Client: The target is the YtkA-like domain-containing protein from Priestia koreensis: MKRIGVSVLVSVGILLASGCSNDTATEATVPKPIEVKFEIPKEVDTNKEEQLMIHVTQGTKNVNDADEVKFEIWKAGADEKSELIKATAAKKGMYAIQHRFSEAGVYFVQTHVTAHDMHNMPKTYVVAGDVPKAEVEKLTKDMDKEKSQHMPGHH

The starting minibinder is: SIYPLMEEMYEEFVAKGLDTKLLLPYLAIMYHNYDKIGSKADKRKFVKEQKDHLIDQVRKKNKDPRIVRAKERVIRKYFKKILEVVDQ

The predicted pose of the binder on its target:
């Protein structure tokens, strides 16, 4: 039998509907996941304060009440030396930090967003200073496959 | 795949009469994001962080320590199996 790509969400819905009493047709509502969109420039200068920002939504609504938003930043190849920076609150679902990239290189930026009993942690990268294109491609080849990590401020 | 183990964890909560209100959001996030993650190391970090946050929420939002212990035992059991799959 071909294993259908039955999501836990679909399986959960099926089990709840089939296991419920006829006189209590209450279904558990599976919440829409929170989504995080990066608004971070793809390329930056070294030794310049940069604003790193995310937009947090759930469905079409801004999430203004995140319990915690942190930015984890490290240079590619130096994972153990990451910085963890708590974001300052902004309006309209926006959360931001100011950060200065002191050395040329590829940096990973991973967010840690806790909101509405959920935890999302998407990762993107930033190129600081002059870095050969081939090196950038090598260091970022295993990046996440989701287009929601778009960097609109750079284009 | 981790998805059958997530389903089994949900089914065990139901079978034991454990409320699933806190579990469902974490399953939703894992289902939505897990396959989008590009590396095994990042998948492992993601899964471990989901486990730790879920356990913290169970402890914070349940006042009966027997319920906390029952939920946490099931969560730790299945997340152990899930992490073994990630590491394959």
């Amino acid at each position: 039998m071909k294993r259908i790509g039955v999501s836990v969400l679909v399986s959960v819905g099926i089990l709840l509907a089939s296991g419920c009493s006829n006189d209590t047709a209450t279904e558990a509502t599976v919440p829409k996941p929170i989504e995080v969109k990066f608004e971070i420039p793809k390329e930056v200068d070294t030794n310049k304060e940069e604003q790193l920002m995310i937009h947090v939504t759930q469905g079409t609504k801004n999430v203004n009440d995140a319990d915690e938003v942190k930015f984890e930043i490290w240079k590619a190849g130096a994972d153990e030396k990451s910085e963890l920076i708590k974001a300052t609150a902004a309006k309209k679902g926006m959360y931001a930090i100011q950060h200065r990239f002191s050395e040329a290189g590829v940096y990973f930026v991973q967010t840690h967003v806790t909101a509405h009993d959920m935890h999302n942690m998407p990762k993107t990268y930033v190129v600081a200073g002059d870095v050969p294109k081939a090196e950038v491609e090598k260091l970022t080849k295993d990046m996440d496959k989701e287009k929601s990590q778009h960097m609109p401020g750079h284009h | 795949s981790i998805y059958p183990l997530m389903e089994e964890m949900y089914e065990e909560f139901v079978a034991k009469g454990l409320d699933t209100k806190l579990l469902l959001p974490y399953l939703a996030i894992m289902y939505h994001n897990y396959d989008k993650i590009g590396s095994k190391a990042d998948k492992r970090k993601f899964v471990k962080e989901q486990k730790d946050h879920l356990i913290d929420q169970v402890r914070k939002k349940n006042k009966d320590p027997r319920i906390v212990r029952a939920k946490e035992r099931v969560i730790r059991k299945y997340f152990k199996k899930i992490l073994e799959v990630v590491d394959q």

Consultant: Every effect on binding here is predicted from modeled structures, not measured.

Client: What happens with the binder mutations Tyr31Glu and Lys36Met?

Consultant: The design ranks far lower. In the binder's second helix, Tyr31 originally rests against target Ser7, and Lys36 shares a backbone hydrogen bond with target Lys145. The mutant has no reliable placement, so the cause is unclear.

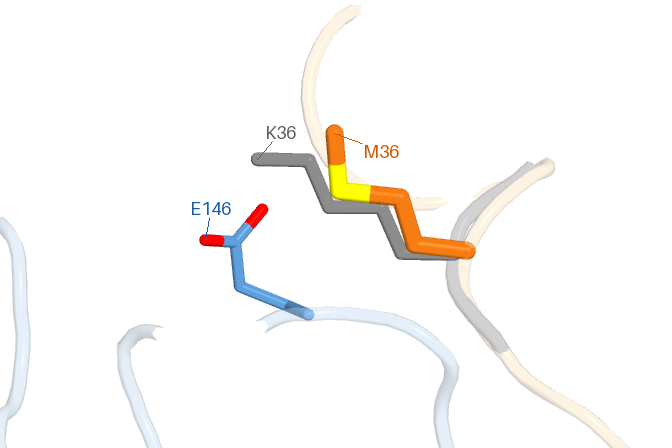
Lys36Met near target Glu146, with the old side chain gray, the new one orange and the target blue. These views use one predicted model apiece and draw its polar contacts as dashes; some don't hold up in repeat predictions, and the text doesn't count them.

Client: And Tyr10Ile with Gln50His?

Consultant: Computed binding goes down. In the third helix, His50 keeps glutamine's hydrogen bond to the backbone of target His119 and adds packing against target Met121 as the binder shifts. Position 10, in the first helix, makes no lasting contact either way. These contacts don't explain the decline.

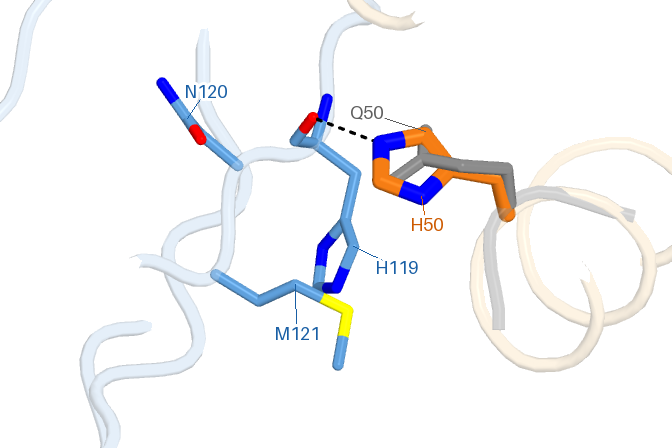
Gln50His beside target His119, Asn120 and Met121.

Client: What about Leu24Gly and Asp42Glu?

Consultant: That ranks far lower, with no dependable bound position. Leu24 in the second helix only grazes the target, while Asp42 in the third forms a salt bridge with target Lys123. Glycine may loosen the helix, or the longer glutamate may fit poorly.

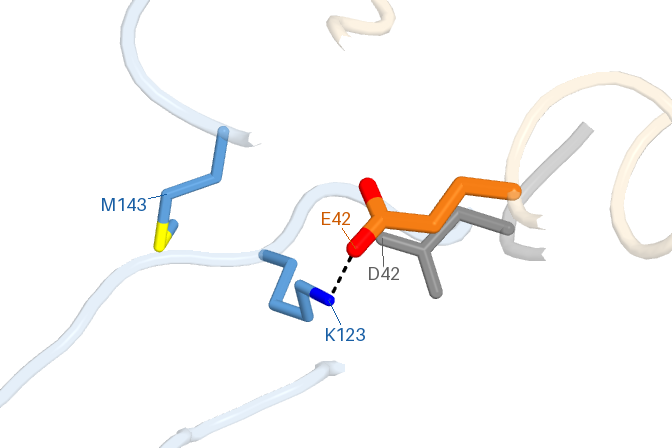
Asp42Glu with target Lys123 and Met143.

Client: Leu22Met with Gln57Gly?

Consultant: Computed binding drops sharply. Both original residues, in the second and third helices respectively, just brush target Asp117, and the mutant's placement is uncertain. Glycine could be destabilizing its helix.

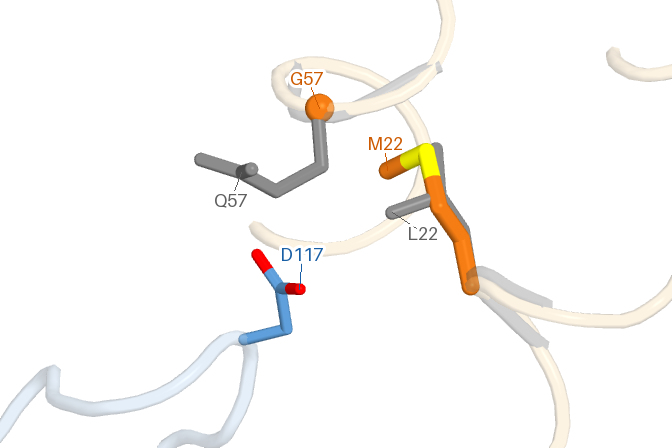
Leu22Met and Gln57Gly around target Asp117.

Client: How do Pro25Ile and Asn33Arg fare in the second helix?

Consultant: They rank far lower. Pro25 nestles against target Pro31, Asp117 and Met118, whereas Asn33 hardly reaches target Asn120. Branched isoleucine might not fit proline's spot, but without a trustworthy pose that is conjecture.

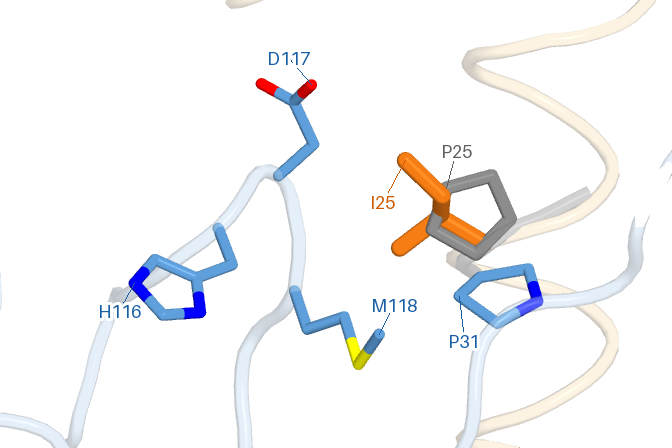
Pro25Ile among target Pro31, Asp117 and Met118.

Client: And Lys45Arg with Glu49Val, in the third helix?

Consultant: Computed binding goes up, and this becomes the baseline. Arg45 keeps the salt bridge to target Glu72 but loses lysine's contacts with target Gln110 and Met121. Val49 gives up hydrogen bonds to target His112 and His119 while still touching Met121. A small nonpolar group may suit that methionine better than a carboxylate, which is costly to strip of water, though either mutation could be responsible.

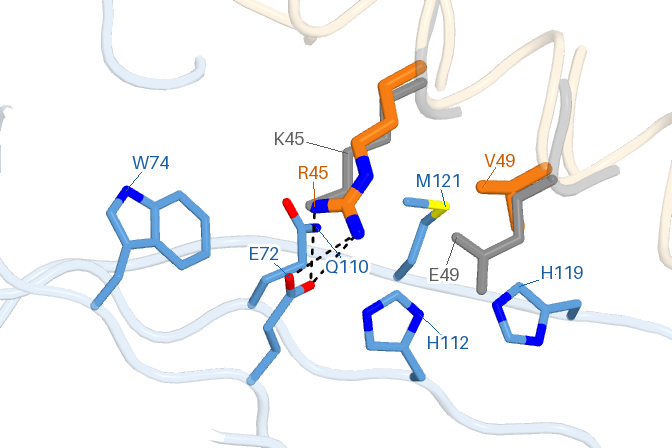
Lys45Arg and Glu49Val facing target Glu72, Gln110, His112, His119 and Met121.

Client: What do Ala28Gly and Asp42Glu do?

Consultant: The design ranks far below the new baseline. Gly28, in the second helix, loses alanine's light contact with target Pro31 and Pro33, and the binder shifts. Glu42 still pairs with target Lys123, so that bridge alone is not enough. Both designs with Glu42 also put glycine in a helix, leaving the cause unresolved.

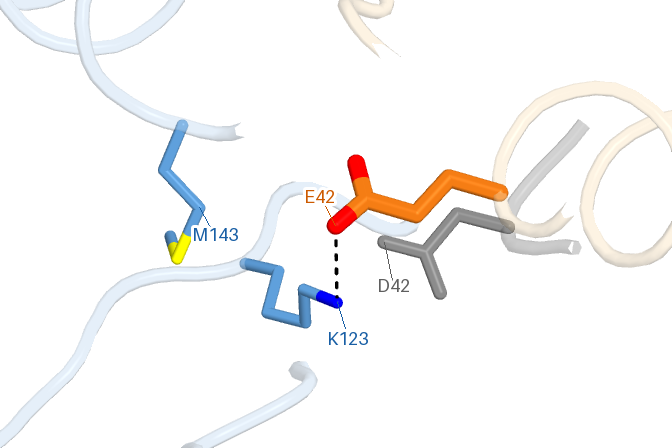
Asp42Glu alongside target Lys123 and Met143.

Client: Tyr10Arg and Phe46Tyr?

Consultant: Computed binding falls steeply. Position 10 still has no stable contact, and Tyr46 in the third helix lies against target Met121 as phenylalanine does. Hydrogen bonds even appear elsewhere, to target Asn120 and Gln110, so the contacts leave the loss unexplained.

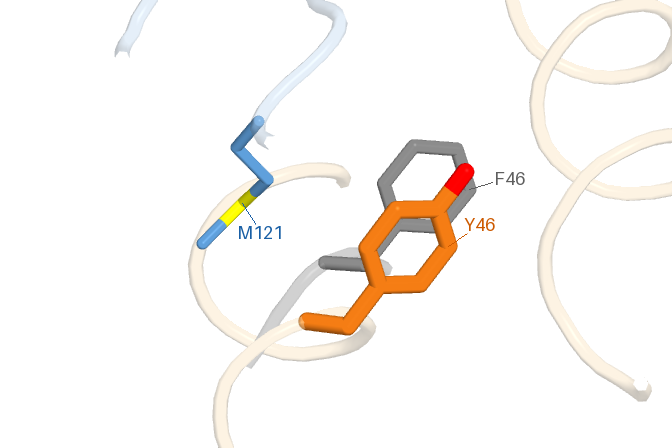
Phe46Tyr next to target Met121.

Client: What about Tyr26Lys with Ile75Thr?

Consultant: This ranks higher, and both mutations join the baseline. In the second helix, Tyr26 leans on target Asp117 and Met118; lysine instead hydrogen-bonds to the Asp117 backbone. The binder shifts, bringing its Arg45, Val49 and His53 against target Met121, His119 and Asp117, respectively. That closer seating may be the benefit, although Thr75 in the fourth helix could contribute without steadily touching the target.

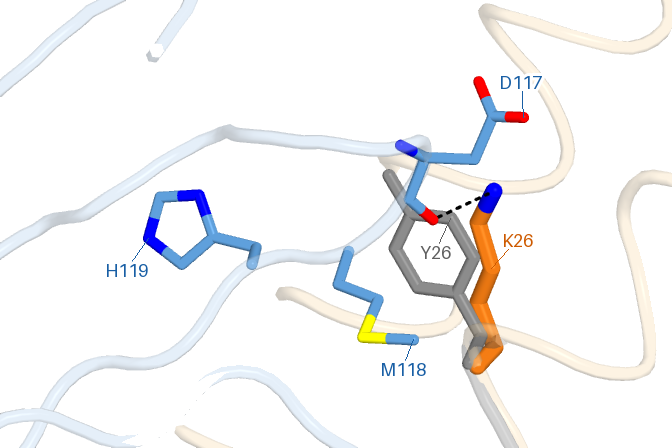
Tyr26Lys with target Asp117, Met118 and His119.

Client: And His32Leu with Phe46Tyr?

Consultant: Computed binding goes down. Position 32 in the second helix still meets target Pro33, and position 46 still meets target Met121. Some packing appears elsewhere, but binder Lys26 loses its hydrogen bond and Arg45 leaves Met121. Both designs with Tyr46 rank lower, hinting that its hydroxyl is unwelcome.

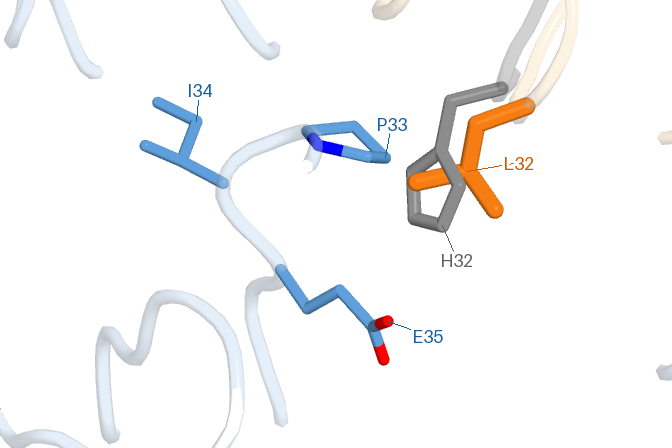
His32Leu beside target Pro33, Ile34 and Glu35.

Client: Leu24Phe and Gly38Asp?

Consultant: The pair ranks lower. Phe24 remains peripheral. Gly38, in a binder loop, hydrogen-bonds through its backbone to target Asp144; with aspartate that bond disappears, as does the one between binder Lys36 and target Lys145. Repulsion from target Asp142 and Asp144, or lost loop flexibility, could explain it.

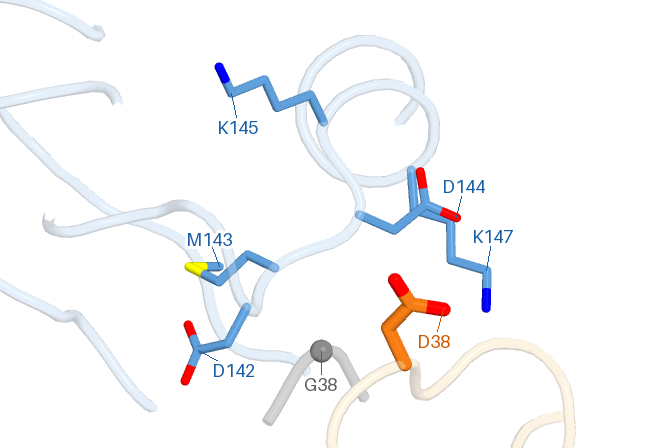
Gly38Asp near target Asp142, Asp144 and Lys145.

Client: How about Asp42Leu with Phe46Trp?

Consultant: Computed binding goes far down. Leucine cannot keep the salt bridge to target Lys123. Trp46 stays on target Met121 and adds a hydrogen bond to target Asn120, but the binder moves, losing its bonds from Lys26 and Lys36 and the packing of Ile29 against target Pro33. The missing charge or the bulkier ring may be responsible.

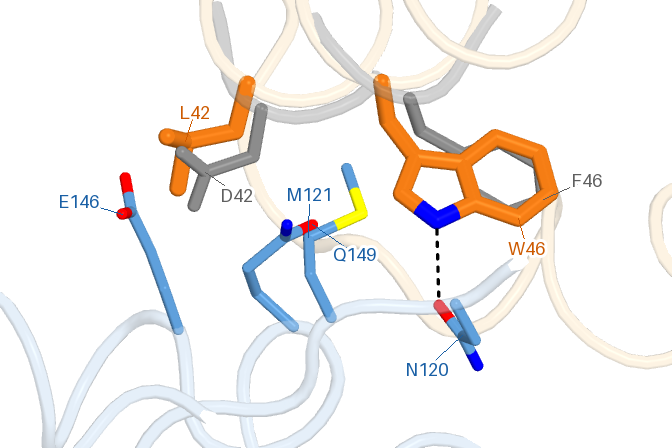
Asp42Leu and Phe46Trp with target Asn120, Met121 and Glu146.

Client: Leu24Asn and Asp42Pro?

Consultant: This ranks far lower, and no convincing complex emerges. Leu24 has little contact to lose, but proline removes the charge that pairs with target Lys123 and may distort the third helix.

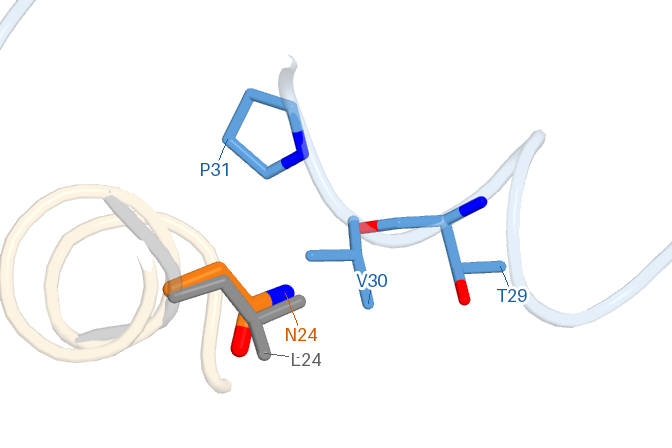
Leu24Asn near target Thr29, Val30 and Pro31.

Client: What follows from Glu11Gln and Leu24Arg?

Consultant: Computed binding is essentially unchanged, so the baseline stays. Position 11 in the first helix has no persistent contact in either form. Arg24 settles against target Val30, which leucine only skims, and the shifted binder adds packing nearby, without evident benefit.

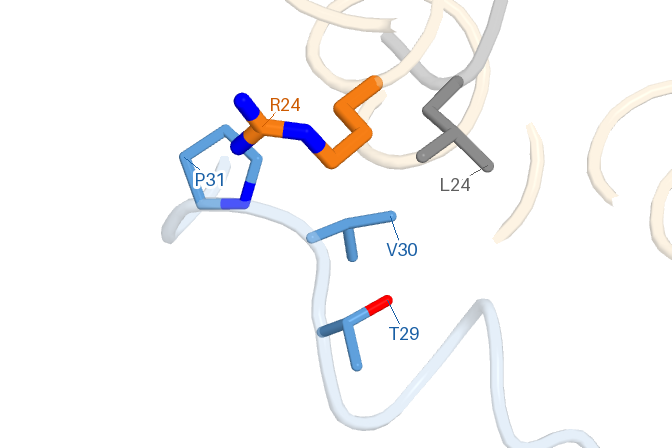
Leu24Arg beside target Thr29, Val30 and Pro31.

Client: And Tyr10Phe with His53Phe?

Consultant: It ranks about level, and neither mutation is kept. Position 10 makes only glancing contact. In the third helix, Phe53 retains histidine's packing against target Asp117, Met118 and His119 and adds target Thr114, suggesting either ring can serve.

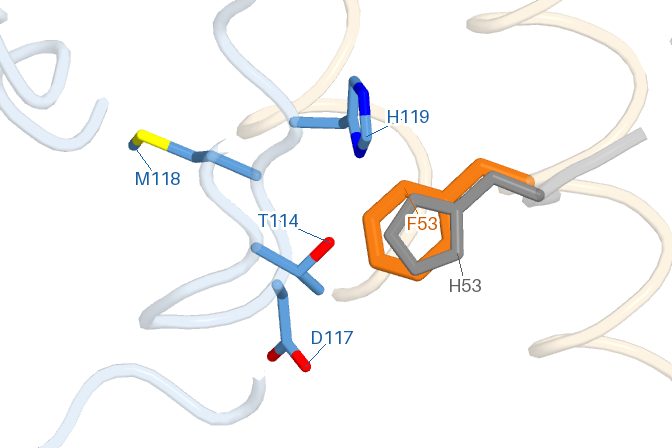
His53Phe among target Thr114, Asp117, Met118 and His119.

Client: Which design ranks highest overall?

Consultant: The one carrying Tyr26Lys, Lys45Arg, Glu49Val and Ile75Thr. It ranks far above the start, with a confidently predicted interface: SIYPLMEEMYEEFVAKGLDTKLLLPKLAIMYHNYDKIGSKADKRRFVKVQKDHLIDQVRKKNKDPRIVRAKERVTRKYFKKILEVVDQ

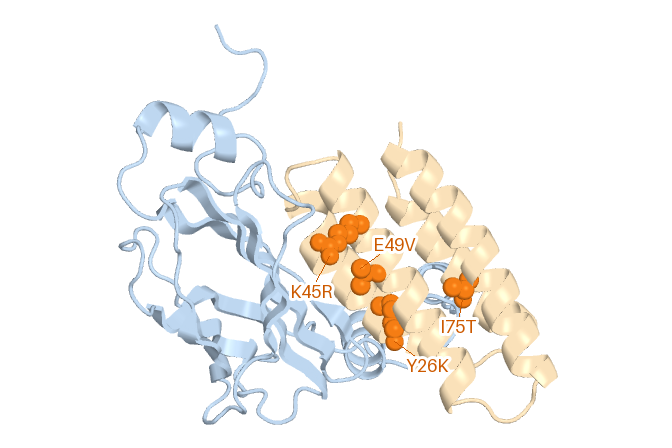
The final complex, with the target pale blue, the binder pale orange and the mutated side chains as orange spheres.

Client: So what does this target want from a binder?

Consultant: The predictions favor two helices covering target Asp117 through Met121 and the nearby Pro31 and Pro33. Binder Pro25, Ile29 and His32 supply packing from one; the other offers phenylalanine at 46, a small nonpolar residue at 49 and a ring at 53.

Around that, they favor polar partners: binder Asp42 for target Lys123, a positive residue at 45 for target Glu72, Gln50 for the backbone of target His119, and Lys26, Gln57 and Lys61 for target Asp117. The backbones of binder Lys36 and Gly38 hold target Lys145 and Asp144.

They disfavor replacing binder Asp42 or Pro25, enlarging Phe46, placing an acid at 38 and introducing glycine into helices. Since every mutation comes paired with another, each single-position preference remains an inference.